# Reshaping a nanobody's interface with a bacterial Trm112 family protein

The starting design was a nanobody (VHH) modelled against a bacterial Trm112 family protein, covering the target's N-terminal helix and the surface beside it. Nothing was measured at the bench: all structures and effects on binding were computed.

Target sequence: MDKRLLDILCCPVSKMPLRPLGKRELDALNDAIGAGKVDTVAGAAVHERVGEGLITTDHKVIYRVEDGIPVMLPEEGIGTTQLTGFPAG

Starting nanobody, numbered sequentially along the chain: QVQLQESGGGLVQAGGSLRLSCAASGSTKGFVVMGWYRQAPGKEREFVAAISHSGRTDYRDSVKGRFTISRDNAKNTVYLQMNSLKPEDTAVYYCAALLFRAGEYYDYWGQGTQVTVSS

In silico complex, binder last:
């Protein structure tokens, strides 16, 4: 995988590299969404289950992937500190 | 299967312009990143430009201000407008694309199109 193509997919805020969410991380996120406890950084409630996501390598911020396309906007980030039981990085 | 097809290469005088195109086929999903690399004889392949699905761009410093990358997401096509061409831009230009699928990144590459800039 060429690094320069991947570099454009870094976190738009922190510039941290991103990796795909694992299954346990996805499950924890979706459990919290089902409990109505997830807001984006901008404060918008997240109501729909997430099928795929990317997470910063420091495990702090998630970006949702819709139809294979990451939603790479600062306001659309999901902070992991709100996610009870989120797997430790 | 995903295939990338470049077009628009050719011979041009220094100071001239070319527009490269690369059409992707074989995927119903959009590509997260599309871009261009180039390789001159006897040299390593080098990054030229990239554009994300949302329009975020990056350029090699030596082409910044002369080259413009753009894309048409509906056609899965990426373009490279090359202005003020110099002999040192002579290379085979390769289209590249990233697809995100089933939790993984996949990269795809075209066959290349020759760009020759004469002085």
């Amino acid at each position: 995988m060429d690094k320069r193509l991947l570099d454009i997919l870094c976190c738009p805020v922190s510039k941290m590299p991103l990796r795909p969410l694992g299954k346990r991380e996805l499950d924890a996120l979706n459990d919290a969404i089902g409990a109505g406890k997830v807001d984006t950084v901008a404060g918008a409630a997240v109501h729909e289950r997430v099928g795929e996501g990317l997470i910063t390598t420091d495990h702090k911020v998630i970006y949702r992937v819709e139809d294979g396309i990451p939603v790479m906007l600062p306001e659309e980030g999901i902070g992991t500190t709100q996610l009870t039981g989120f797997p430790a990085g | 299967q995903v295939q990338l097809q470049e077009s628009g290469g050719g011979l041009v005088q220094a100071g001239g312009s070319l527009r490269l195109s690369c059409a992707a086929s074989g995927s119903t999903k959009g590509f997260v990143v599309m871009g261009w690399y180039r390789q001159a004889p006897g040299k390593e392949r080098e990054f030229v430009a990239a554009i994300s699905h949302s329009g975020r761009t990056d350029y090699r410093d030596s082409v910044k201000g002369r080259f413009t990358i753009s894309r048409d997401n509906a056609k899965n096509t990426v373009y490279l407008q090359m202005n003020s061409l110099k002999p040192e831009d002579t290379a085979v230009y390769y289209c590249a694309a990233l697809l995100f699928r089933a939790g993984e990144y996949y990269d795809y590459w075209g066959q290349g199109t020759q760009v020759t800039v004469s002085s």

The binder's Val32, Val33, Leu98 and Tyr105 gathered around the target's nonpolar Leu5, Leu6, Ile8 and Leu9. In CDR3, Phe100 lay against target Pro20, Glu52, Leu54 and Val65, while the backbones of Ala102 and Gly103 hydrogen-bonded to target Glu52. Binder Lys29, Arg45 and Asp58 formed salt bridges with target Asp67, Asp2 and Arg4, respectively.

Each candidate was built from and compared with the template, meaning the best design so far.

## D58E, L98H and Y105H

With D58E, L98H and Y105H, predicted affinity went down. Binder Asp58 had paired with target Arg4, while Leu98 and Tyr105 in CDR3 had covered target Met1 and the helix leucines. The candidate could not be placed reliably. Polar histidines may cover that surface poorly, but their effect could not be separated from that of D58E. The template was kept.

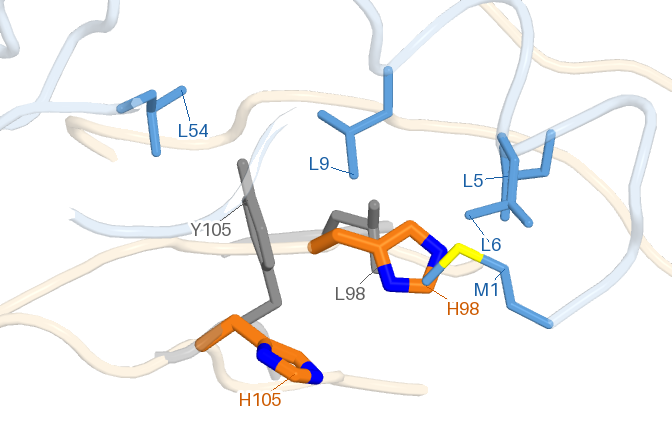
Y105H and L98H beside target Met1, Leu5, Leu6 and Leu9, with old side chains gray, new ones orange and target residues blue. In every panel, a dashed line is a polar contact in that particular model; the text counts only contacts that most of the models share.

## T57L and F100Y

T57L and F100Y left the binder on par with the template in predicted binding. Position 57 in CDR2 only grazed target Ile8 with either side chain. Binder Tyr100 kept target Glu52, Leu54 and Val65 but lost Pro20, and binder Ala102 lost its hydrogen bond. The added hydroxyl seemed to offer little, and neither replacement was retained.

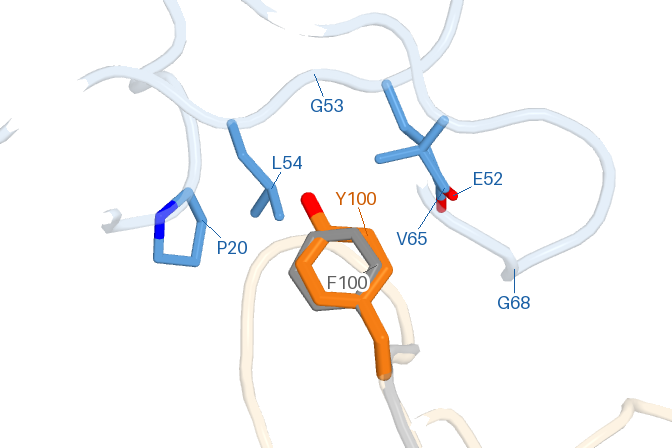
F100Y among target Pro20, Glu52, Leu54 and Val65.

## R56D, D58E and F100E

R56D, D58E and F100E amounted to a large downgrade in modelled binding and were discarded. Arg56 in CDR2 had hydrogen-bonded to the target backbone at Ile8 and Cys10, which aspartate normally cannot do. No dependable pose emerged. Binder Glu100 may also have been ill suited to a largely nonpolar patch bordered by the target's negative Glu52.

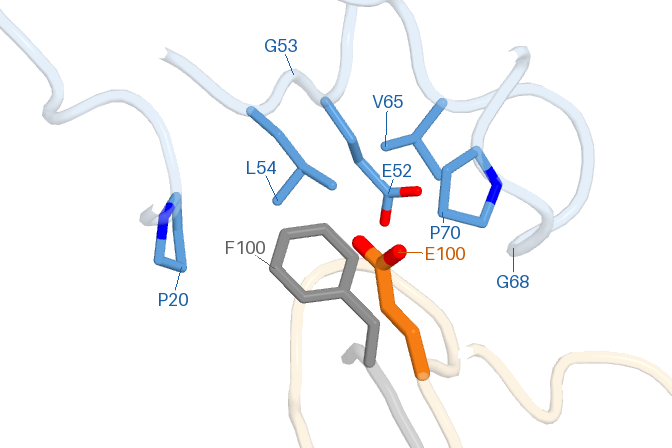
F100E with target Pro20, Glu52, Leu54 and Val65.

## H53M, A96T and Y105L

For H53M, A96T and Y105L, predicted affinity stayed flat. Binder Met53 only brushed target Ile69, where histidine had rested, while binder Thr96 made fuller contact with target Leu5. Binder Leu105 kept target Met1 and Leu9 and traded Leu6 for Pro20. Binder Val33 and Arg56 also lost contacts, so gains and losses may have cancelled. The template stood.

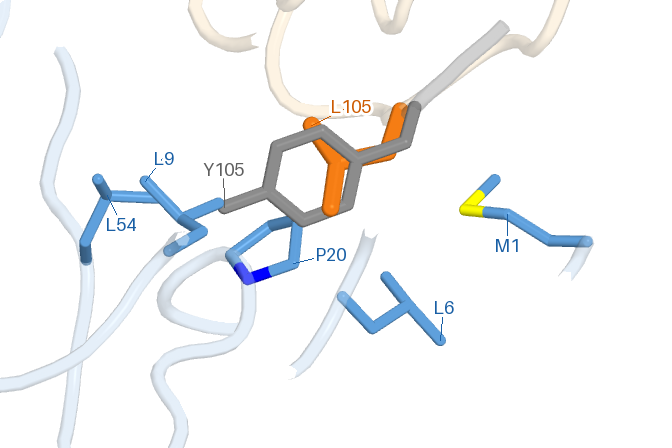
Y105L beside target Met1, Leu6, Leu9 and Pro20.

## R56L and F100R

A binder carrying R56L and F100R was expected to bind about as well as the template. Its Leu56 lay against target Ile8 and Pro12. Its Arg100 formed a salt bridge with target Glu52 and hydrogen-bonded to the backbone of target Gly68, and its Ser54 reached target Met72 and Leu73. However, CDR3 lost its backbone hydrogen bonds to Glu52. New polar contacts can simply displace old ones, and this pair was not adopted.

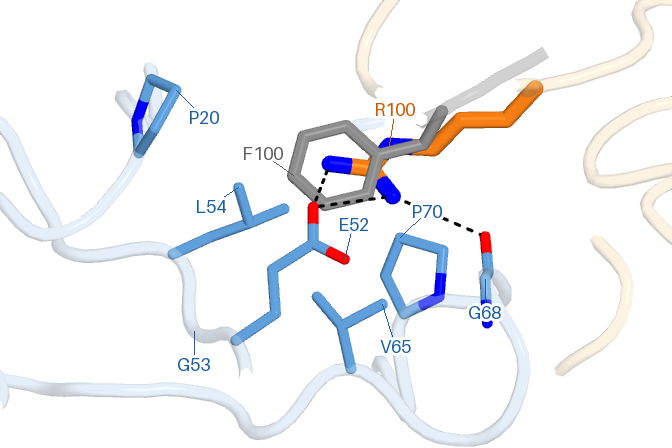
F100R with target Glu52, Gly68 and Pro70.

## V33K and R56V

V33K and R56V were a steep downgrade to predicted binding and were dropped. Val33 in CDR1 had nestled against target Leu5, Ile8 and Leu9, where burying a lysine would probably be costly. Valine at binder position 56 also could not supply arginine's hydrogen bonds. Both explanations remained inferences, since the candidate had no trustworthy placement.

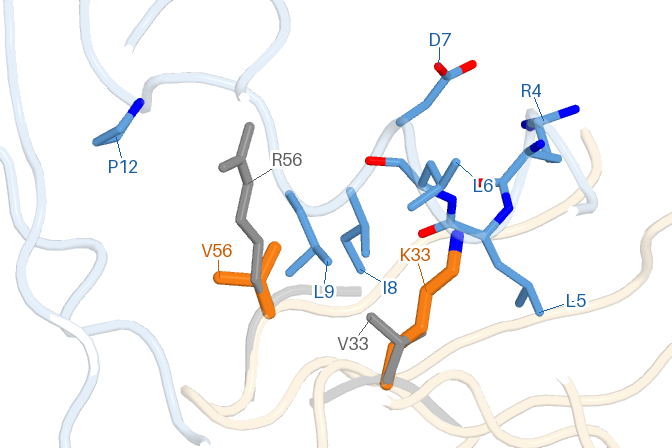
V33K and R56V laid onto the earlier design's pose, near target Leu5, Ile8, Leu9 and Pro12.

## R56I and E104D

With R56I and E104D, predicted affinity went up. Binder Ile56 gave up arginine's hydrogen bonds but stayed against target Ile8, and it removed a positive charge near target Lys15. Position 104 in CDR3 had no lasting target contact before or after. Relief of charge repulsion was a plausible contributor, although the earlier candidate containing R56L had shown no net gain. Both replacements entered the template.

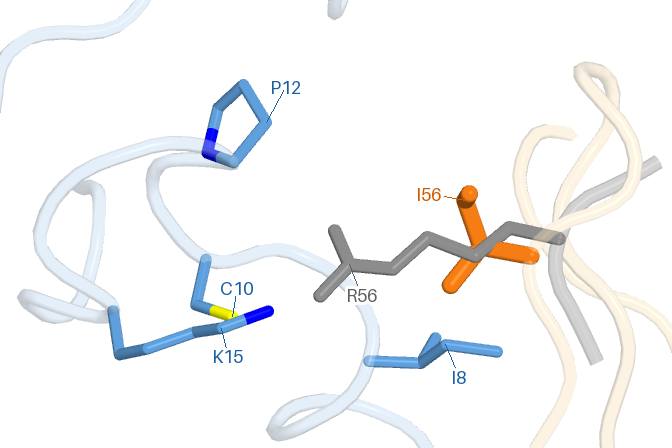
R56I beside target Ile8, Cys10, Pro12 and Lys15.

## V32W, H53F and Y105I

V32W, H53F and Y105I gave a predicted poorer binder than the template. Binder Val32 had fitted against target Leu9, Ile69 and Pro70, with binder His53 also on Ile69 and Tyr105 on the target helix. Tryptophan may have been too bulky, but without a reliable pose no single replacement could be blamed. None was carried forward.

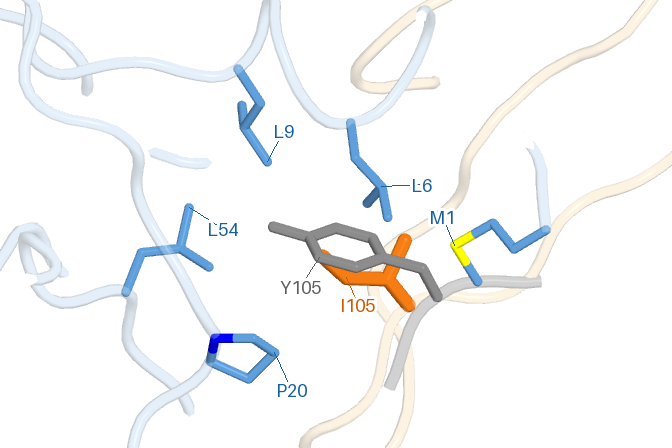
Y105I with target Met1, Leu6, Leu9 and Pro20.

## G30S and V32L

G30S and V32L were neutral for computed binding. In CDR1, Ser30 skimmed target Ile69 as glycine had, while Leu32 kept target Leu9 and Pro70 but lost Ile69. Binder Tyr105 gained contact with target Leu54 and a hydrogen bond to the backbone of target Leu18. Leucine appeared to be tolerated at position 32, but the template was unchanged.

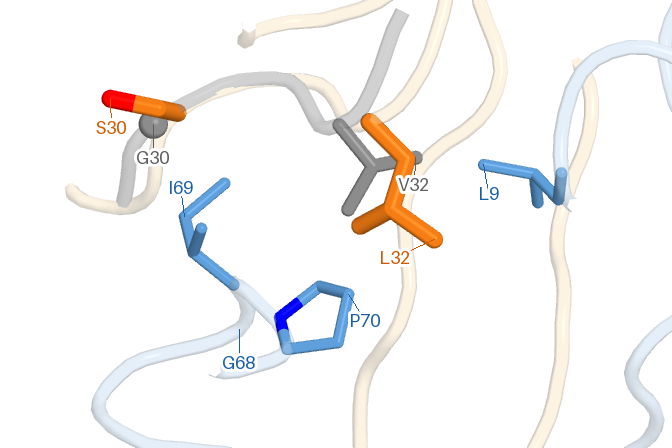
V32L and G30S near target Leu9, Gly68, Ile69 and Pro70.

## K29F and F100L

For K29F and F100L, predicted affinity rose. In this template, binder Lys29 had only grazed target Asp67 and Gly68, whereas Phe29 rested against Asp67. Binder Leu100 kept target Pro20, Leu54 and Val65, suggesting that this patch did not require an aromatic ring. Binder Leu98 lost target Leu6 and binder Gly103 lost its hydrogen bond, so the contacts did not fully explain the gain. The pair joined the template.

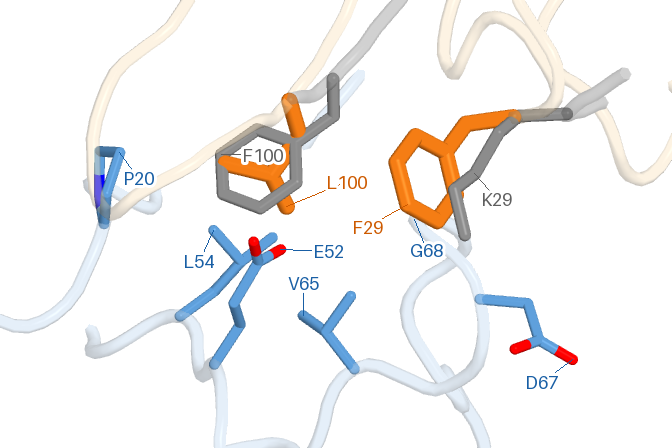
F100L and K29F with target Pro20, Leu54, Val65 and Asp67.

## S52R and Y105P

With S52R and Y105P, the binder was expected to bind far more poorly than the template, which was retained. Small Ser52 in CDR2 had sat against target Ile8, and binder Tyr105 had stretched from the target helix to Pro20 and Leu54. The new arrangement was uncertain. Arginine may have crowded the helix, while proline could have both reduced coverage and distorted CDR3.

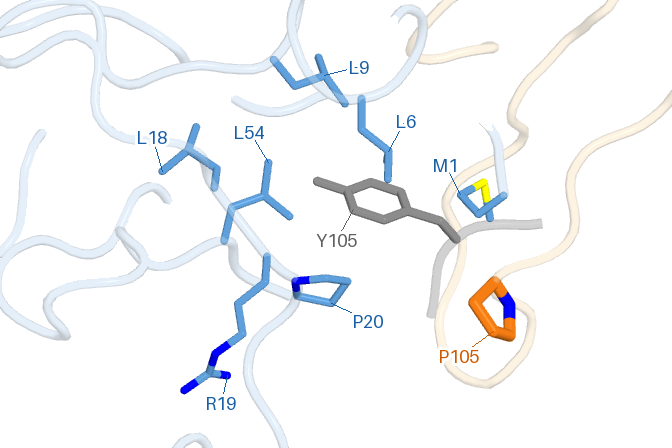
Y105P laid onto the earlier design's pose, beside target Leu6, Leu9, Pro20 and Leu54.

## F29K, I56L and L100K

F29K, I56L and L100K added up to a severe downgrade in predicted binding and were set aside. They altered the binder's contacts with target Asp67, Ile8 and the Leu54 patch, and no convincing pose resulted. Binder Lys29 and Leu56 had both been accommodated before, which cast suspicion on Lys100. Charge alone was an incomplete explanation, because arginine there had found polar partners in an earlier candidate.

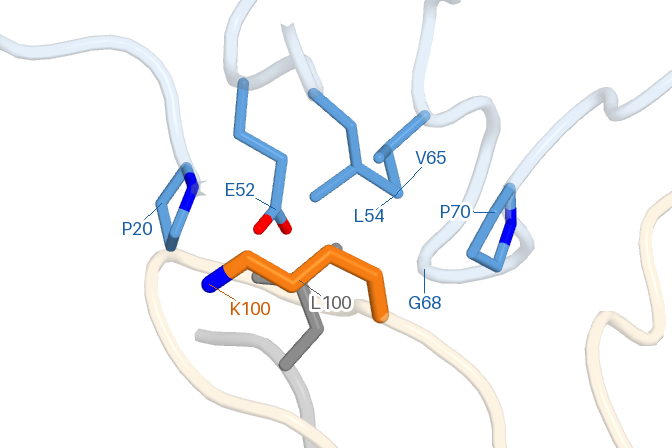
L100K among target Pro20, Glu52, Leu54 and Val65.

## V33I and L100K

With V33I and L100K, predicted affinity fell sharply. Binder Val33 had touched target Ile8 and Leu9, and binder Leu100 had covered target Pro20, Leu54 and Val65. This candidate also lacked a credible placement. The repeat strengthened the case against lysine at position 100, though isoleucine's extra bulk may have contributed. The template stayed.

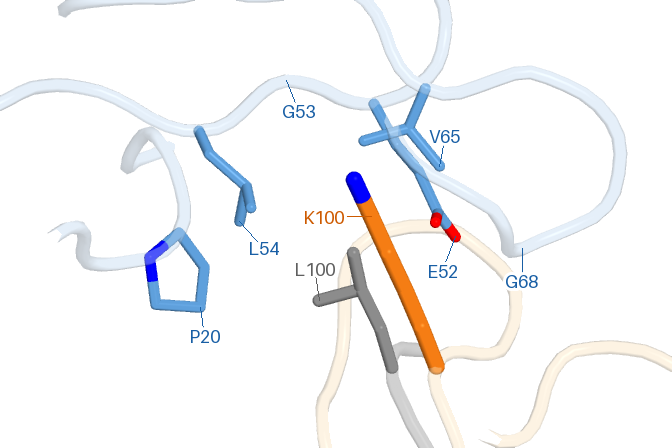
L100K laid onto the earlier design's pose, with target Pro20, Glu52, Leu54 and Val65.

## V32L, H53F and G103Y

V32L, H53F and G103Y gave a predicted better binder than the template. Where binder His53 had met only target Ile69, Phe53 also reached Leu9, Pro70 and Met72, a nonpolar surface suited to a phenyl ring. Binder Tyr103 lay against target Gly22 and Lys23, which glycine had not reached, and binder Leu32 kept target Leu9 and Pro70. Since V32L had been part of a neutral pair, the aromatic rings were the likelier contributors. All three were carried forward.

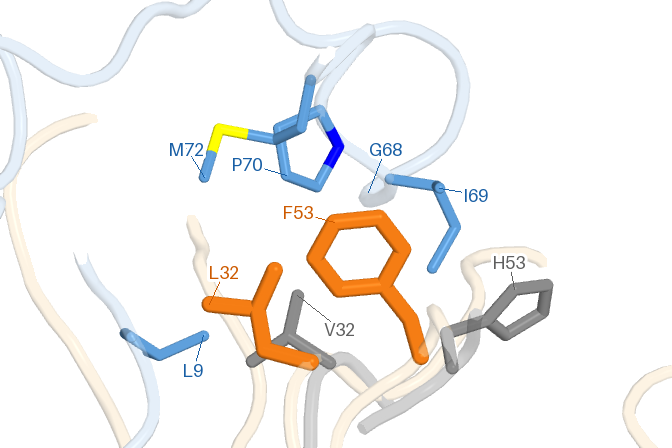
V32L and H53F beside target Leu9, Ile69, Pro70 and Met72.

## G30N, A102D and D104R

G30N, A102D and D104R came out neutral for modelled binding and were not kept. Binder Asn30 still hydrogen-bonded to the backbone of target Asp67 and added contact with Ile69, but binder Phe29 and Phe53 lost contacts. In CDR3, Asp102 preserved the backbone bond to target Glu52, and Arg104, like the aspartate before it, scarcely met target Pro20. Those two side chains seemed peripheral.

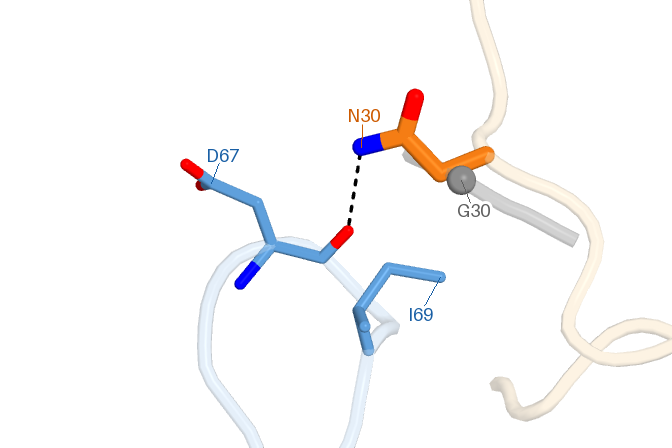
G30N next to target Asp67 and Ile69.

## S52N, A102G and Y105L

For S52N, A102G and Y105L, predicted affinity increased. Binder Asn52 stayed against target Ile8 and added a hydrogen bond to its backbone, while binder Gly102 kept the backbone bond to target Glu52. Binder Leu105 covered less than tyrosine but held target Leu9 and Pro20. Elsewhere, binder Leu32 reached target Leu54 and binder Ala50 reached target Ile8. The new hydrogen bond and this repacking may have helped, though no replacement was isolated. All three entered the template.

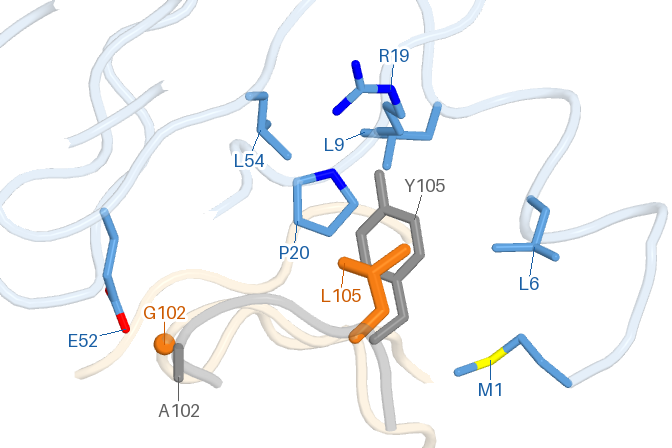
Y105L and A102G with target Leu9, Pro20, Glu52 and Leu54.

## The resulting design

The best design overall carried K29F, V32L, S52N, H53F, R56I, F100L, A102G, G103Y, E104D and Y105L. It was predicted to bind far better than the start, with moderate confidence in its modelled interface.

Final sequence: QVQLQESGGGLVQAGGSLRLSCAASGSTFGFLVMGWYRQAPGKEREFVAAINFSGITDYRDSVKGRFTISRDNAKNTVYLQMNSLKPEDTAVYYCAALLLRGYDLYDYWGQGTQVTVSS

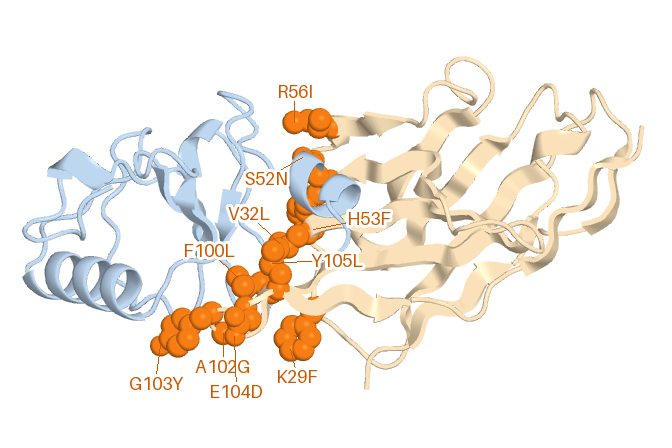
The whole final complex, with the target pale blue, the binder pale orange and side chains that differ from the start as orange spheres.

## What this target wanted from a binder

The predictions favored aliphatic side chains at binder positions 32, 33, 98 and 105 over the target's N-terminal helix, and leucine at 100 on target Pro20, Leu54 and Val65. They also favored designs with phenylalanine at 53 against target Pro70 and Met72, tyrosine at 103 against target Gly22 and Lys23, and uncharged isoleucine at 56 beside target Lys15. Polar contacts framed this core: binder Tyr37, Asn52, Asp58 and the Gly102 backbone met target Asp2, the Ile8 backbone, Arg4 and Glu52, respectively.

The predictions disfavored candidates with lysine at binder position 33 or 100, acidic residues at 56 and 100, histidines at 98 and 105, tryptophan at 32, or arginine at 52 with proline at 105. Because replacements always came in groups, these warnings applied most firmly to the combinations tried.